Substitutions in an antibody Fv designed against toxin HicA

The target is toxin HicA from Dehalococcoides: MSIEKLINQIKANPNKVTEADCDKLLIASGYELRRSAGSHKVYHKANSMPITIISPKSSKYVRPEYVERMTKMLKLGE

The starting Fv, numbered sequentially along each chain, is: VH: QVKLVESGGGVVQPGRSLRLSCEASGFTFSDYGMHWVRQAPGKGLEWVAVIEEDARYTYYADSVKGRFTISRDNSKNTVFMQMDSLRAEDTAVYYCHRSLPDDPFIFDYWGQGTLVTVSS VL: DIQMTQSPSTLSASVGDRVTITCRASQSISSFLAWYQQKAGKAPKLLIYKASTLQSGVPSRFSGSGSETDFTLTISSLQPDDVATYYCQQTFDGPPTFGQGTKVEIK

Here is the predicted structure of the unmutated complex.
Amino acid sequence: MSIEKLINQIKANPNKVTEADCDKLLIASGYELRRSAGSHKVYHKANSMPITIISPKSSKYVRPEYVERMTKMLKLGE
Amino acid sequence: QVKLVESGGGVVQPGRSLRLSCEASGFTFSDYGMHWVRQAPGKGLEWVAVIEEDARYTYYADSVKGRFTISRDNSKNTVFMQMDSLRAEDTAVYYCHRSLPDDPFIFDYWGQGTLVTVSS
Amino acid sequence: DIQMTQSPSTLSASVGDRVTITCRASQSISSFLAWYQQKAGKAPKLLIYKASTLQSGVPSRFSGSGSETDFTLTISSLQPDDVATYYCQQTFDGPPTFGQGTKVEIK
């Protein structure tokens, strides 16, 4: 799946975004996964604010507020 | 209990350098990124810099980029800030913080800070 | 950068009064807002994060509300120990930024 198609899917339904979706988009945006503990994944990029993704064990989806912040930090829908 | 102790502040002339230190205890230091935040006397708060757990990534406020360098020594539970080409506007109390996984920019514990005064 | 604007700049109230401090973001920050308390001569202390979640050890008379651009810190019954300057902070995007502060006094 192309990054452009993934971006469109995330924008269309931010409540059904998986960790794998976020990982693919963040890596394509130049971020590296630096910490993975429990429900938390923290991504870093040089000279950029770190980005946290949280998905509870009881859900395959990332909490939508973290999707919203990721999307804004990556400048994807402005 | 989390404890953060800042040191290395002082009075210096513009253009000079200082190195700040922050010793941390009460948590596993190497598991956390670290920040510096500053507050000019009688003024509000300004975030300055962050460093990742193993120092691979850093991020700086535009006001200090190119002049300040954040570093860490995990064997000493210490984060540092080398401040070069100091200016009057860098006068502030400097605080260090740990970076929380849930939101890296929420500052849950504060030390007493260390005062840097840049004046002629 | 996201600008955070607090009001009022200074607030005088009596012990037992309900105190309300507002914080407005220059753009939506969802619920990614924290409140800090700073007493004179001391470092700040975290009170509230994610707009409404009370930090452990903070008295229940403190509460936070709001989302998007408009946020409120409320002290339900002002105590002498609450004399301080209060700051909001966004953690949503770009460099984290703080409001200019609200000084709360007992009259």
């Amino acid at each position: 799946m192309s990054i452009e198609k993934l971006i469109n899917q995330i924008k269309a339904n931010p409540n059904k975004v998986t960790e794998a979706d976020c990982d693919k988009l963040l890596i394509a945006s130049g971020y590296e996964l630096r910490r993975s503990a429990g429900s938390h994944k923290v991504y870093h990029k040089a000279n950029s604010m770190p980005i946290t993704i949280i998905s509870p064990k009881s859900s395959k989806y990332v909490r939508p507020e973290y999707v919203e912040r990721m999307t804004k930090m990556l400048k994807l829908g402005e | 209990q989390v404890k953060l102790v800042e040191s290395g502040g002082g009075v210096v002339q513009p253009g000079r350098s200082l190195r700040l230190s922050c010793e941390a205890s009460g948590f596993t230091f190497s598991d956390y990124g670290m920040h510096w935040v500053r507050q000019a006397p009688g003024k509000g708060l300004e975030w300055v810099a962050v460093i990742e757990e193993d120092a691979r990534y850093t991020y700086y406020a535009d006001s200090v980029k190119g002049r300040f360098t954040i570093s860490r020594d995990n064997s000493k539970n210490t984060v540092f800030m080398q401040m070069d080409s100091l200016r009057a506007e860098d006068t502030a109390v400097y605080y260090c913080h740990r970076s929380l996984p849930d939101d890296p920019f929420i500052f849950d514990y504060w030390g007493q800070g260390t005062l840097v005064t840049v004046s002629s | 950068d996201i600008q955070m604007t607090q009001s009022p700049s200074t607030l005088s109230a009596s012990v037992g009064d309900r105190v309300t401090i507002t914080c407005r973001a220059s753009q939506s920050i969802s619920s990614f807002l924290a409140w800090y308390q700073q007493k004179a001569g001391k470092a700040p202390k975290l009170l509230i994060y994610k707009a409404s979640t009370l930090q452990s050890g903070v008295p229940s008379r403190f509460s936070g509300s709001g989302s998007e651009t408009d946020f409120t810190l409320t002290i339900s019954s002002l105590q002498p120990d609450d004399v301080a300057t209060y700051y909001c902070q966004q953690t949503f995007d770009g460099p984290p930024t703080f409001g200019q502060g609200t000084k709360v006094e007992i009259k």

All structures and binding outcomes described here are computational predictions, not measurements.

1. The first round makes the substitution VH E53D in CDR-H2, and the variant ranks lower than the starting design. The glutamate forms a salt bridge with target R35, whereas the shorter aspartate pairs with neighbouring R34. Some contacts appear elsewhere, but VH T58 loses its backbone hydrogen bond to target N47, and VH E52 no longer rests against R34. The cost may lie in this wider rearrangement. Glutamate is retained.

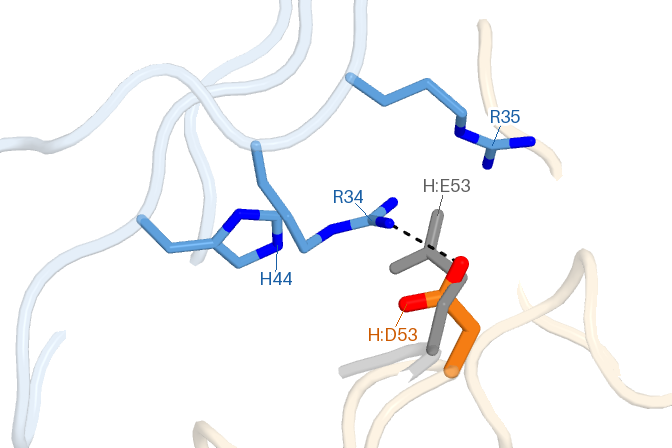
VH E53D beside target R34, R35 and H44, with the old side chain in gray, the new one in orange and target residues in blue. In every panel, a dashed line is a polar contact in that particular model; a bond that most other predictions lack is treated as absent in the text.

2. With VL T91L, in CDR-L3, the modelled interaction gets stronger. Both residues hydrogen-bond to target R69 through their backbone, so the visible gains lie elsewhere: VH P101 now lies against target R35, and VH P104 against V42. Leucine may act indirectly, by helping to seat CDR-H3 on the target's strands. This variant becomes the parent sequence.

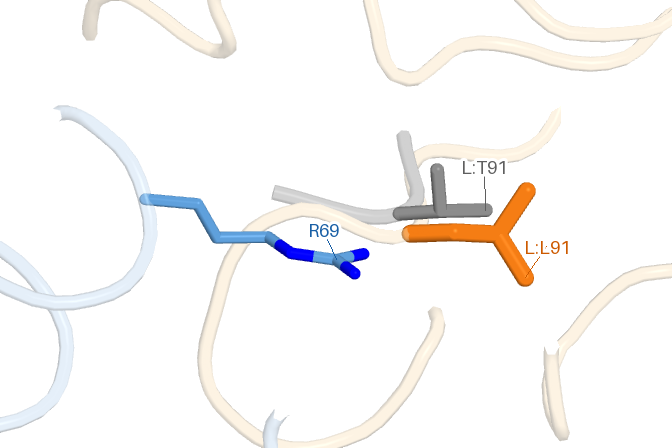
VL T91L and target R69.

3. VL F32E in CDR-L1 and VL G94Y in CDR-L3 together rank far lower than the parent sequence, and no reliable binding mode is predicted. The phenylalanine lies across target E65, Y66 and R69, while the glycine only grazes M49. Replacing the ring with a negative charge near E65 could be costly, as could crowding from the tyrosine, but the two effects cannot be separated. Neither substitution is kept.

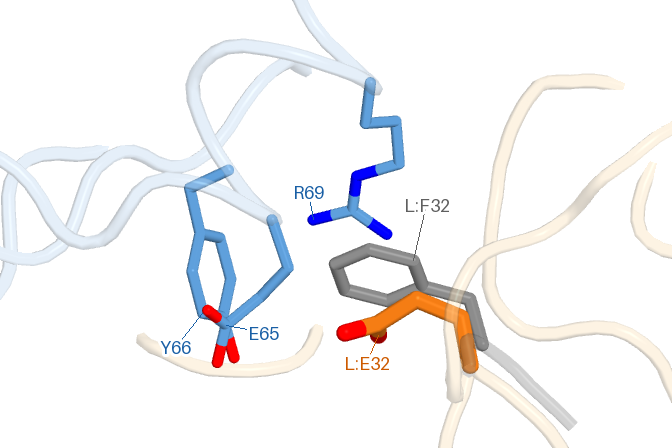
VL F32E, with the variant superimposed on the earlier pose, near target E65, Y66 and R69.

4. The substitution VL L91H underperforms in silico. The backbone hydrogen bond to target R69 survives, but both proline contacts gained in round 2 disappear, and VH P101 turns to target H40 and T52. Since leucine outranks both threonine and histidine, a nonpolar side chain here seems to support CDR-H3 better than a polar one. Leucine stays.

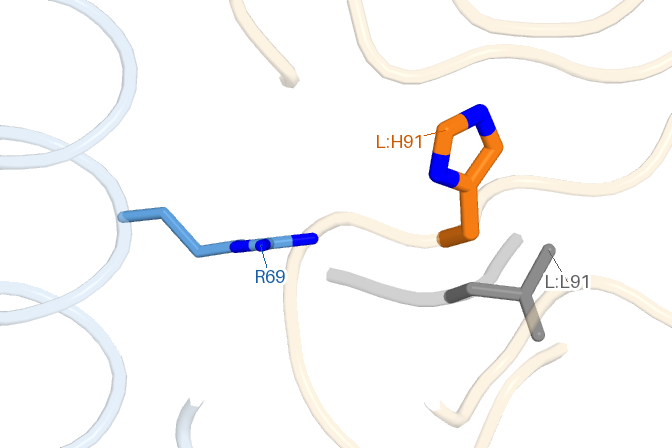
VL L91H and target R69.

5. When VH Y57V in CDR-H2 is combined with VH D103P in CDR-H3, the modelled interaction gets much weaker. The tyrosine hydrogen-bonds to target E32 and covers R34, H44, K45 and A46; valine reaches only H44. VH E52 also loses its salt bridge to R34. Position 103 has little target contact with either residue, which makes the lost tyrosine the likelier cause, although proline could also distort the loop. Both are discarded.

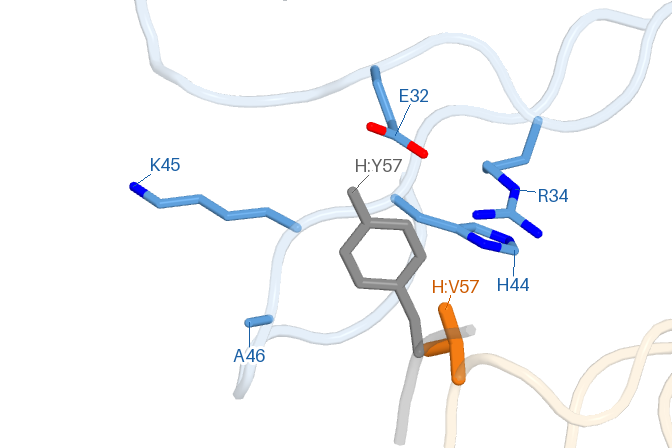
VH Y57V with target E32, R34, H44, K45 and A46.

6. VH D31R, in CDR-H1, ranks higher than the parent sequence. The aspartate makes only glancing contact with target R35, and the arginine places a positive charge near that same positive residue, which would ordinarily be unfavorable. The contacts do not explain the gain. The arginine is carried forward.

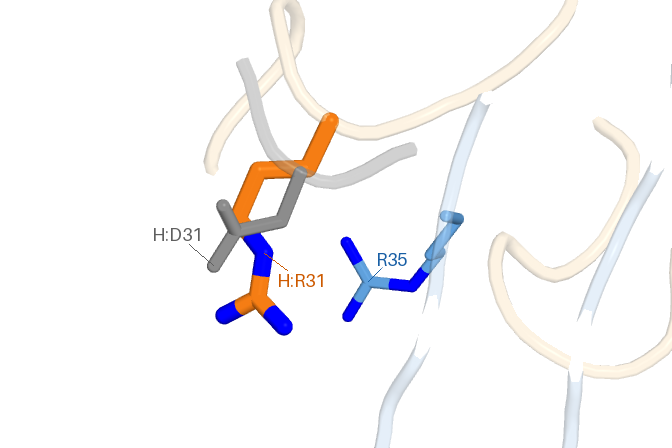
VH D31R next to target R35.

7. Pairing VH H35L in CDR-H1 with VH D102Y in CDR-H3 gives a variant that ranks far lower. The tyrosine lies against target A37 and H40 and makes a backbone hydrogen bond to T52, but gives up the aspartate's salt bridge to R35. The leucine loses the histidine's marginal contact with target M49, and VH P104 leaves V42. The missing charge pair is a plausible cause, though either substitution could be responsible. The parent sequence is unchanged.

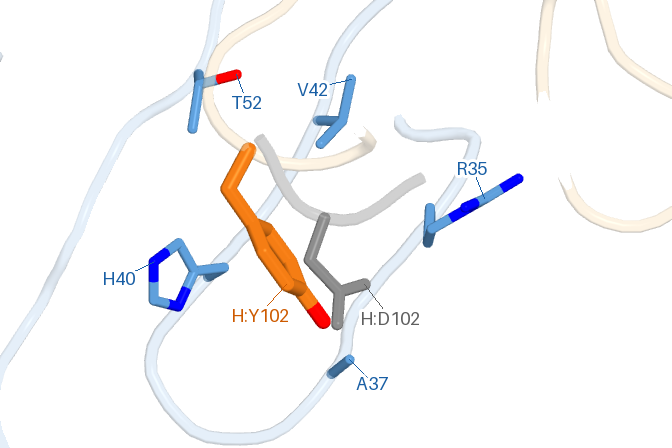
VH D102Y among target R35, A37, H40, V42 and T52.

8. The CDR-L3 substitution VL G94N outperforms the parent sequence in silico. Where glycine hardly reaches target M49, asparagine sits against it. The framework residue VH W47 also meets M49, and VH F105 gains contact with target M73. A modest polar side chain appears to help enclose the methionine, and its amide suits a loop with available hydrogen-bonding groups. It is adopted.

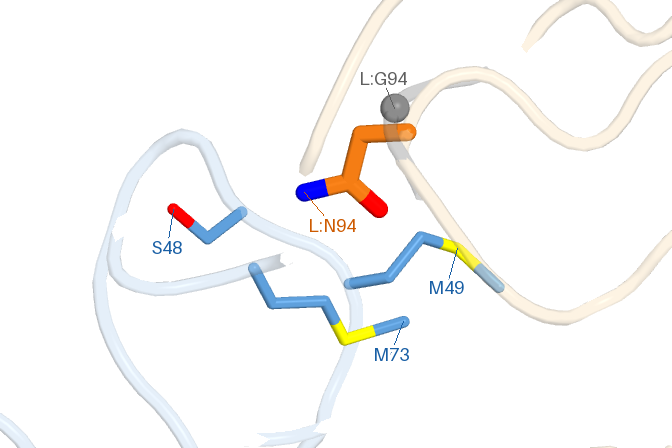
VL G94N with target S48, M49 and M73.

9. Introducing VH G33L in CDR-H1 along with VH F105L in CDR-H3 makes the modelled interaction stronger. Position 33, previously without a lasting contact, now presses against target H44 and P50. Position 105 withdraws from target M49, P50 and M73 and keeps only R69, while VH F107 gains contact with M49. The pair may distribute nonpolar bulk more comfortably around this loop, but neither can be credited alone. Both enter the parent sequence.

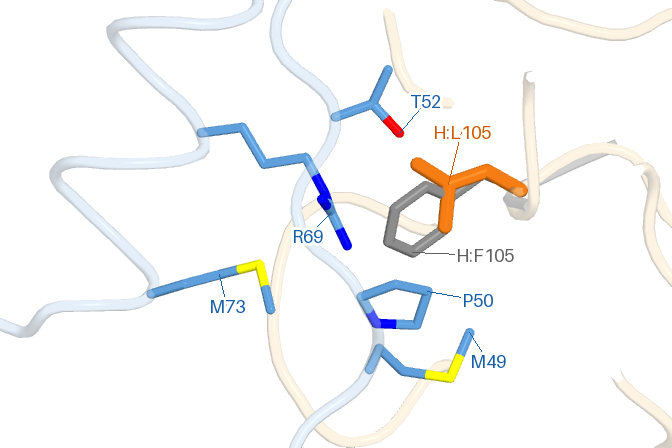
VH F105L with target M49, P50, T52, R69 and M73.

10. In this background, VH E53D ranks about level with the parent sequence. The salt bridge to target R35 is lost and the aspartate only skims R34 and H44, while VH E52 gains a hydrogen bond to H44. Unlike in round 1, the backbone bond to target N47 holds, suggesting that the cost of shortening this side chain depends on its surroundings. Glutamate remains.

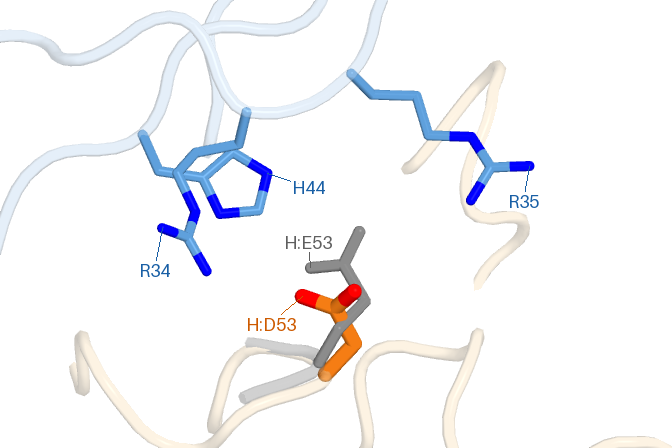
VH E53D near target R34, R35 and H44.

11. For VH Y59D, in CDR-H2, the modelled interaction is much weaker. The tyrosine spans target N47, S48 and M49, whereas aspartate makes no persistent contact. The binder shifts on the target, separating VH L33 from H44 and breaking the salt bridge between VH E52 and R34. The ring probably anchors this loop in a way that a small charged group cannot, and it is retained.

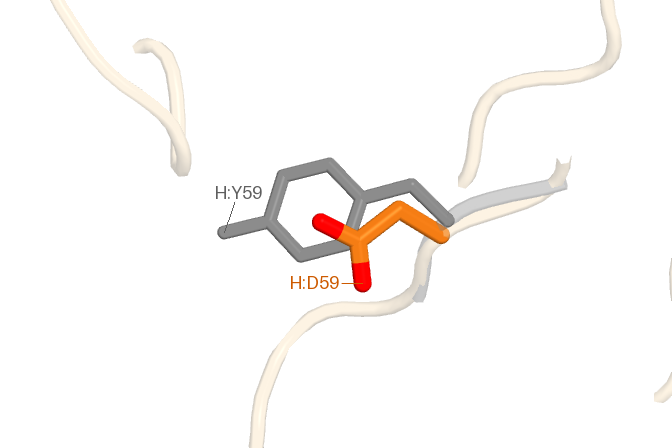
VH Y59D, with the previous binder superimposed on the new pose and no target residue close enough to draw.

12. VH A55G, also in CDR-H2, leaves the ranking essentially unchanged. Neither residue makes sustained contact with the target, so removing the methyl group would be expected to matter little. The parent sequence keeps alanine.

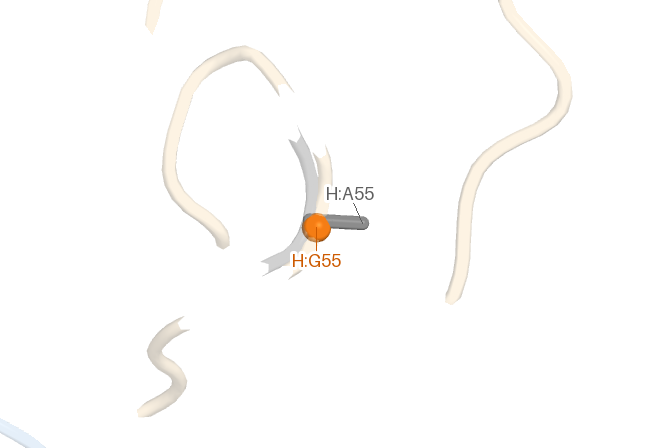
VH A55G, with no target residue near enough to be shown.

13. The combination of VH R31D and VH A55G performs about as well as the parent sequence in silico. Restoring aspartate removes the like-charge pairing with target R35 but leaves only a faint contact. Because VH A55G is neutral alone, the charge at position 31 seems to matter little here, which cautions against generalizing from round 6. Neither substitution is adopted.

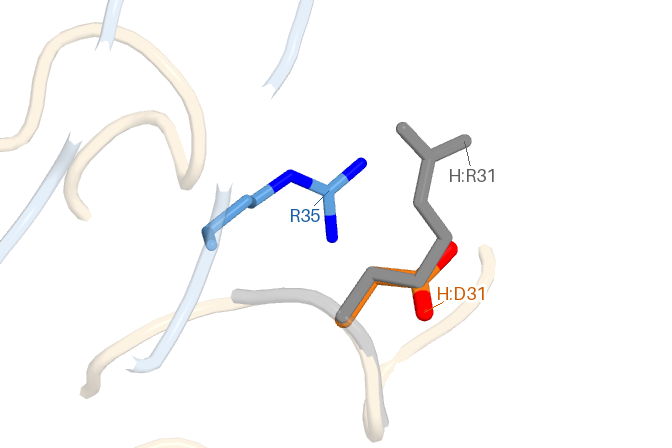
VH R31D next to target R35.

14. With VH E52Q in CDR-H2, the modelled interaction stays about the same. The glutamate's salt bridge to target R34 gives way to a hydrogen bond and close packing between glutamine and target H44. These contacts may compensate, and VH D54 remains available to pair with R34. The glutamate is kept.

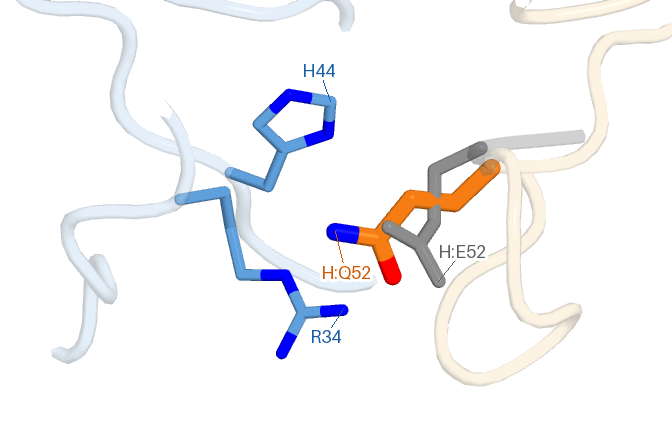
VH E52Q with target R34 and H44.

15. VH E53D and VH R56K, both in CDR-H2, together rank on a par with the parent sequence. Lysine preserves the arginine's salt bridge to target E32 and stays near the like charge of R34, though it no longer lies against that residue. The aspartate again forfeits the bridge to R35. Either positive side chain appears adequate opposite E32, and the parent sequence stands.

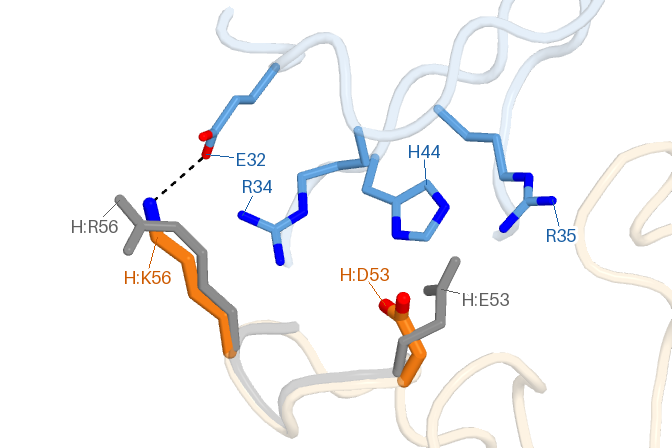
VH R56K and VH E53D with target E32, R34, R35 and H44.

16. The substitution VL F32M underperforms by a wide margin in silico. Methionine touches the same target residues as phenylalanine, E65, Y66 and R69, so the identity of its partners does not explain the loss. Elsewhere, CDR-H3 contacts rearrange and VH H35 leaves target M49. A flat, rigid ring may fit this helical surface better than a flexible chain, a reading also consistent with round 3. Phenylalanine is retained.

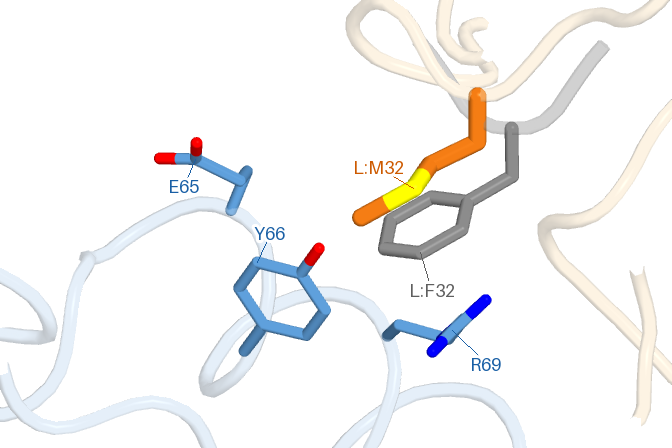
VL F32M against target E65, Y66 and R69.

The best design overall is the parent sequence from round 9, carrying VH D31R, G33L and F105L and VL T91L and G94N. It ranks far higher than the starting design, and its interface is predicted with confidence.

Its sequence is: VH: QVKLVESGGGVVQPGRSLRLSCEASGFTFSRYLMHWVRQAPGKGLEWVAVIEEDARYTYYADSVKGRFTISRDNSKNTVFMQMDSLRAEDTAVYYCHRSLPDDPLIFDYWGQGTLVTVSS VL: DIQMTQSPSTLSASVGDRVTITCRASQSISSFLAWYQQKAGKAPKLLIYKASTLQSGVPSRFSGSGSETDFTLTISSLQPDDVATYYCQQLFDNPPTFGQGTKVEIK

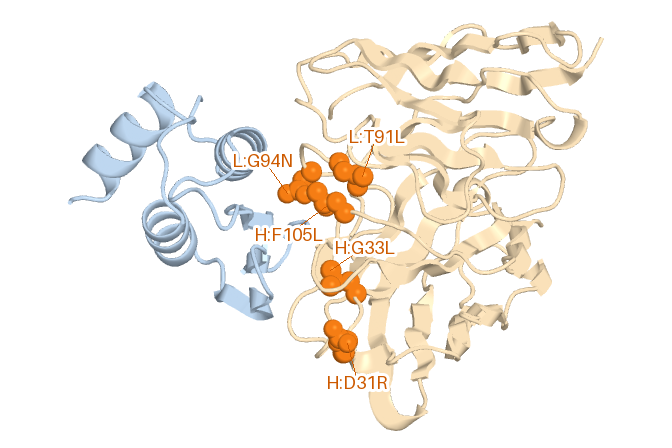
The final complex, with the target in pale blue, the binder in pale orange and side chains that differ from the start as orange spheres.

Against HicA, the predictions favor aromatic side chains at three positions: VH Y59 on the target's N47–M49 loop, VL F32 on the helix bearing E65, Y66 and R69, and VH Y57 across E32, H44, K45 and A46. The first two are supported by single substitutions, the third only by a paired one. They also favor enclosing target M49 and P50. In the final model, VL N94 hydrogen-bonds to S48 and the backbone of M49, VH W47 and F107 lie against M49, and VH L33 covers H44 and P50. The leucines at VH 33 and 105 are supported as a pair, while leucine at VL 91 seems to help by positioning CDR-H3.

Around these contacts, the models place acidic VH E52, E53, D54 and D102 opposite target R34 and R35, a basic residue at VH 56 opposite E32, and VL D93 opposite K75. In the final background, the salt bridge from either VH 52 or VH 53 can be lost without a clear predicted penalty, and VH 31 and 55 tolerate the alternatives tried. The predictions disfavor removing the aromatic anchors, even for a hydrophobic residue such as methionine at VL 32, and disfavor the polar residues tried at VL 91. They also suggest caution with tyrosine at VL 94 or VH 102, proline at VH 103 and leucine at VH 35, each of which appears only within a pair that ranks far lower.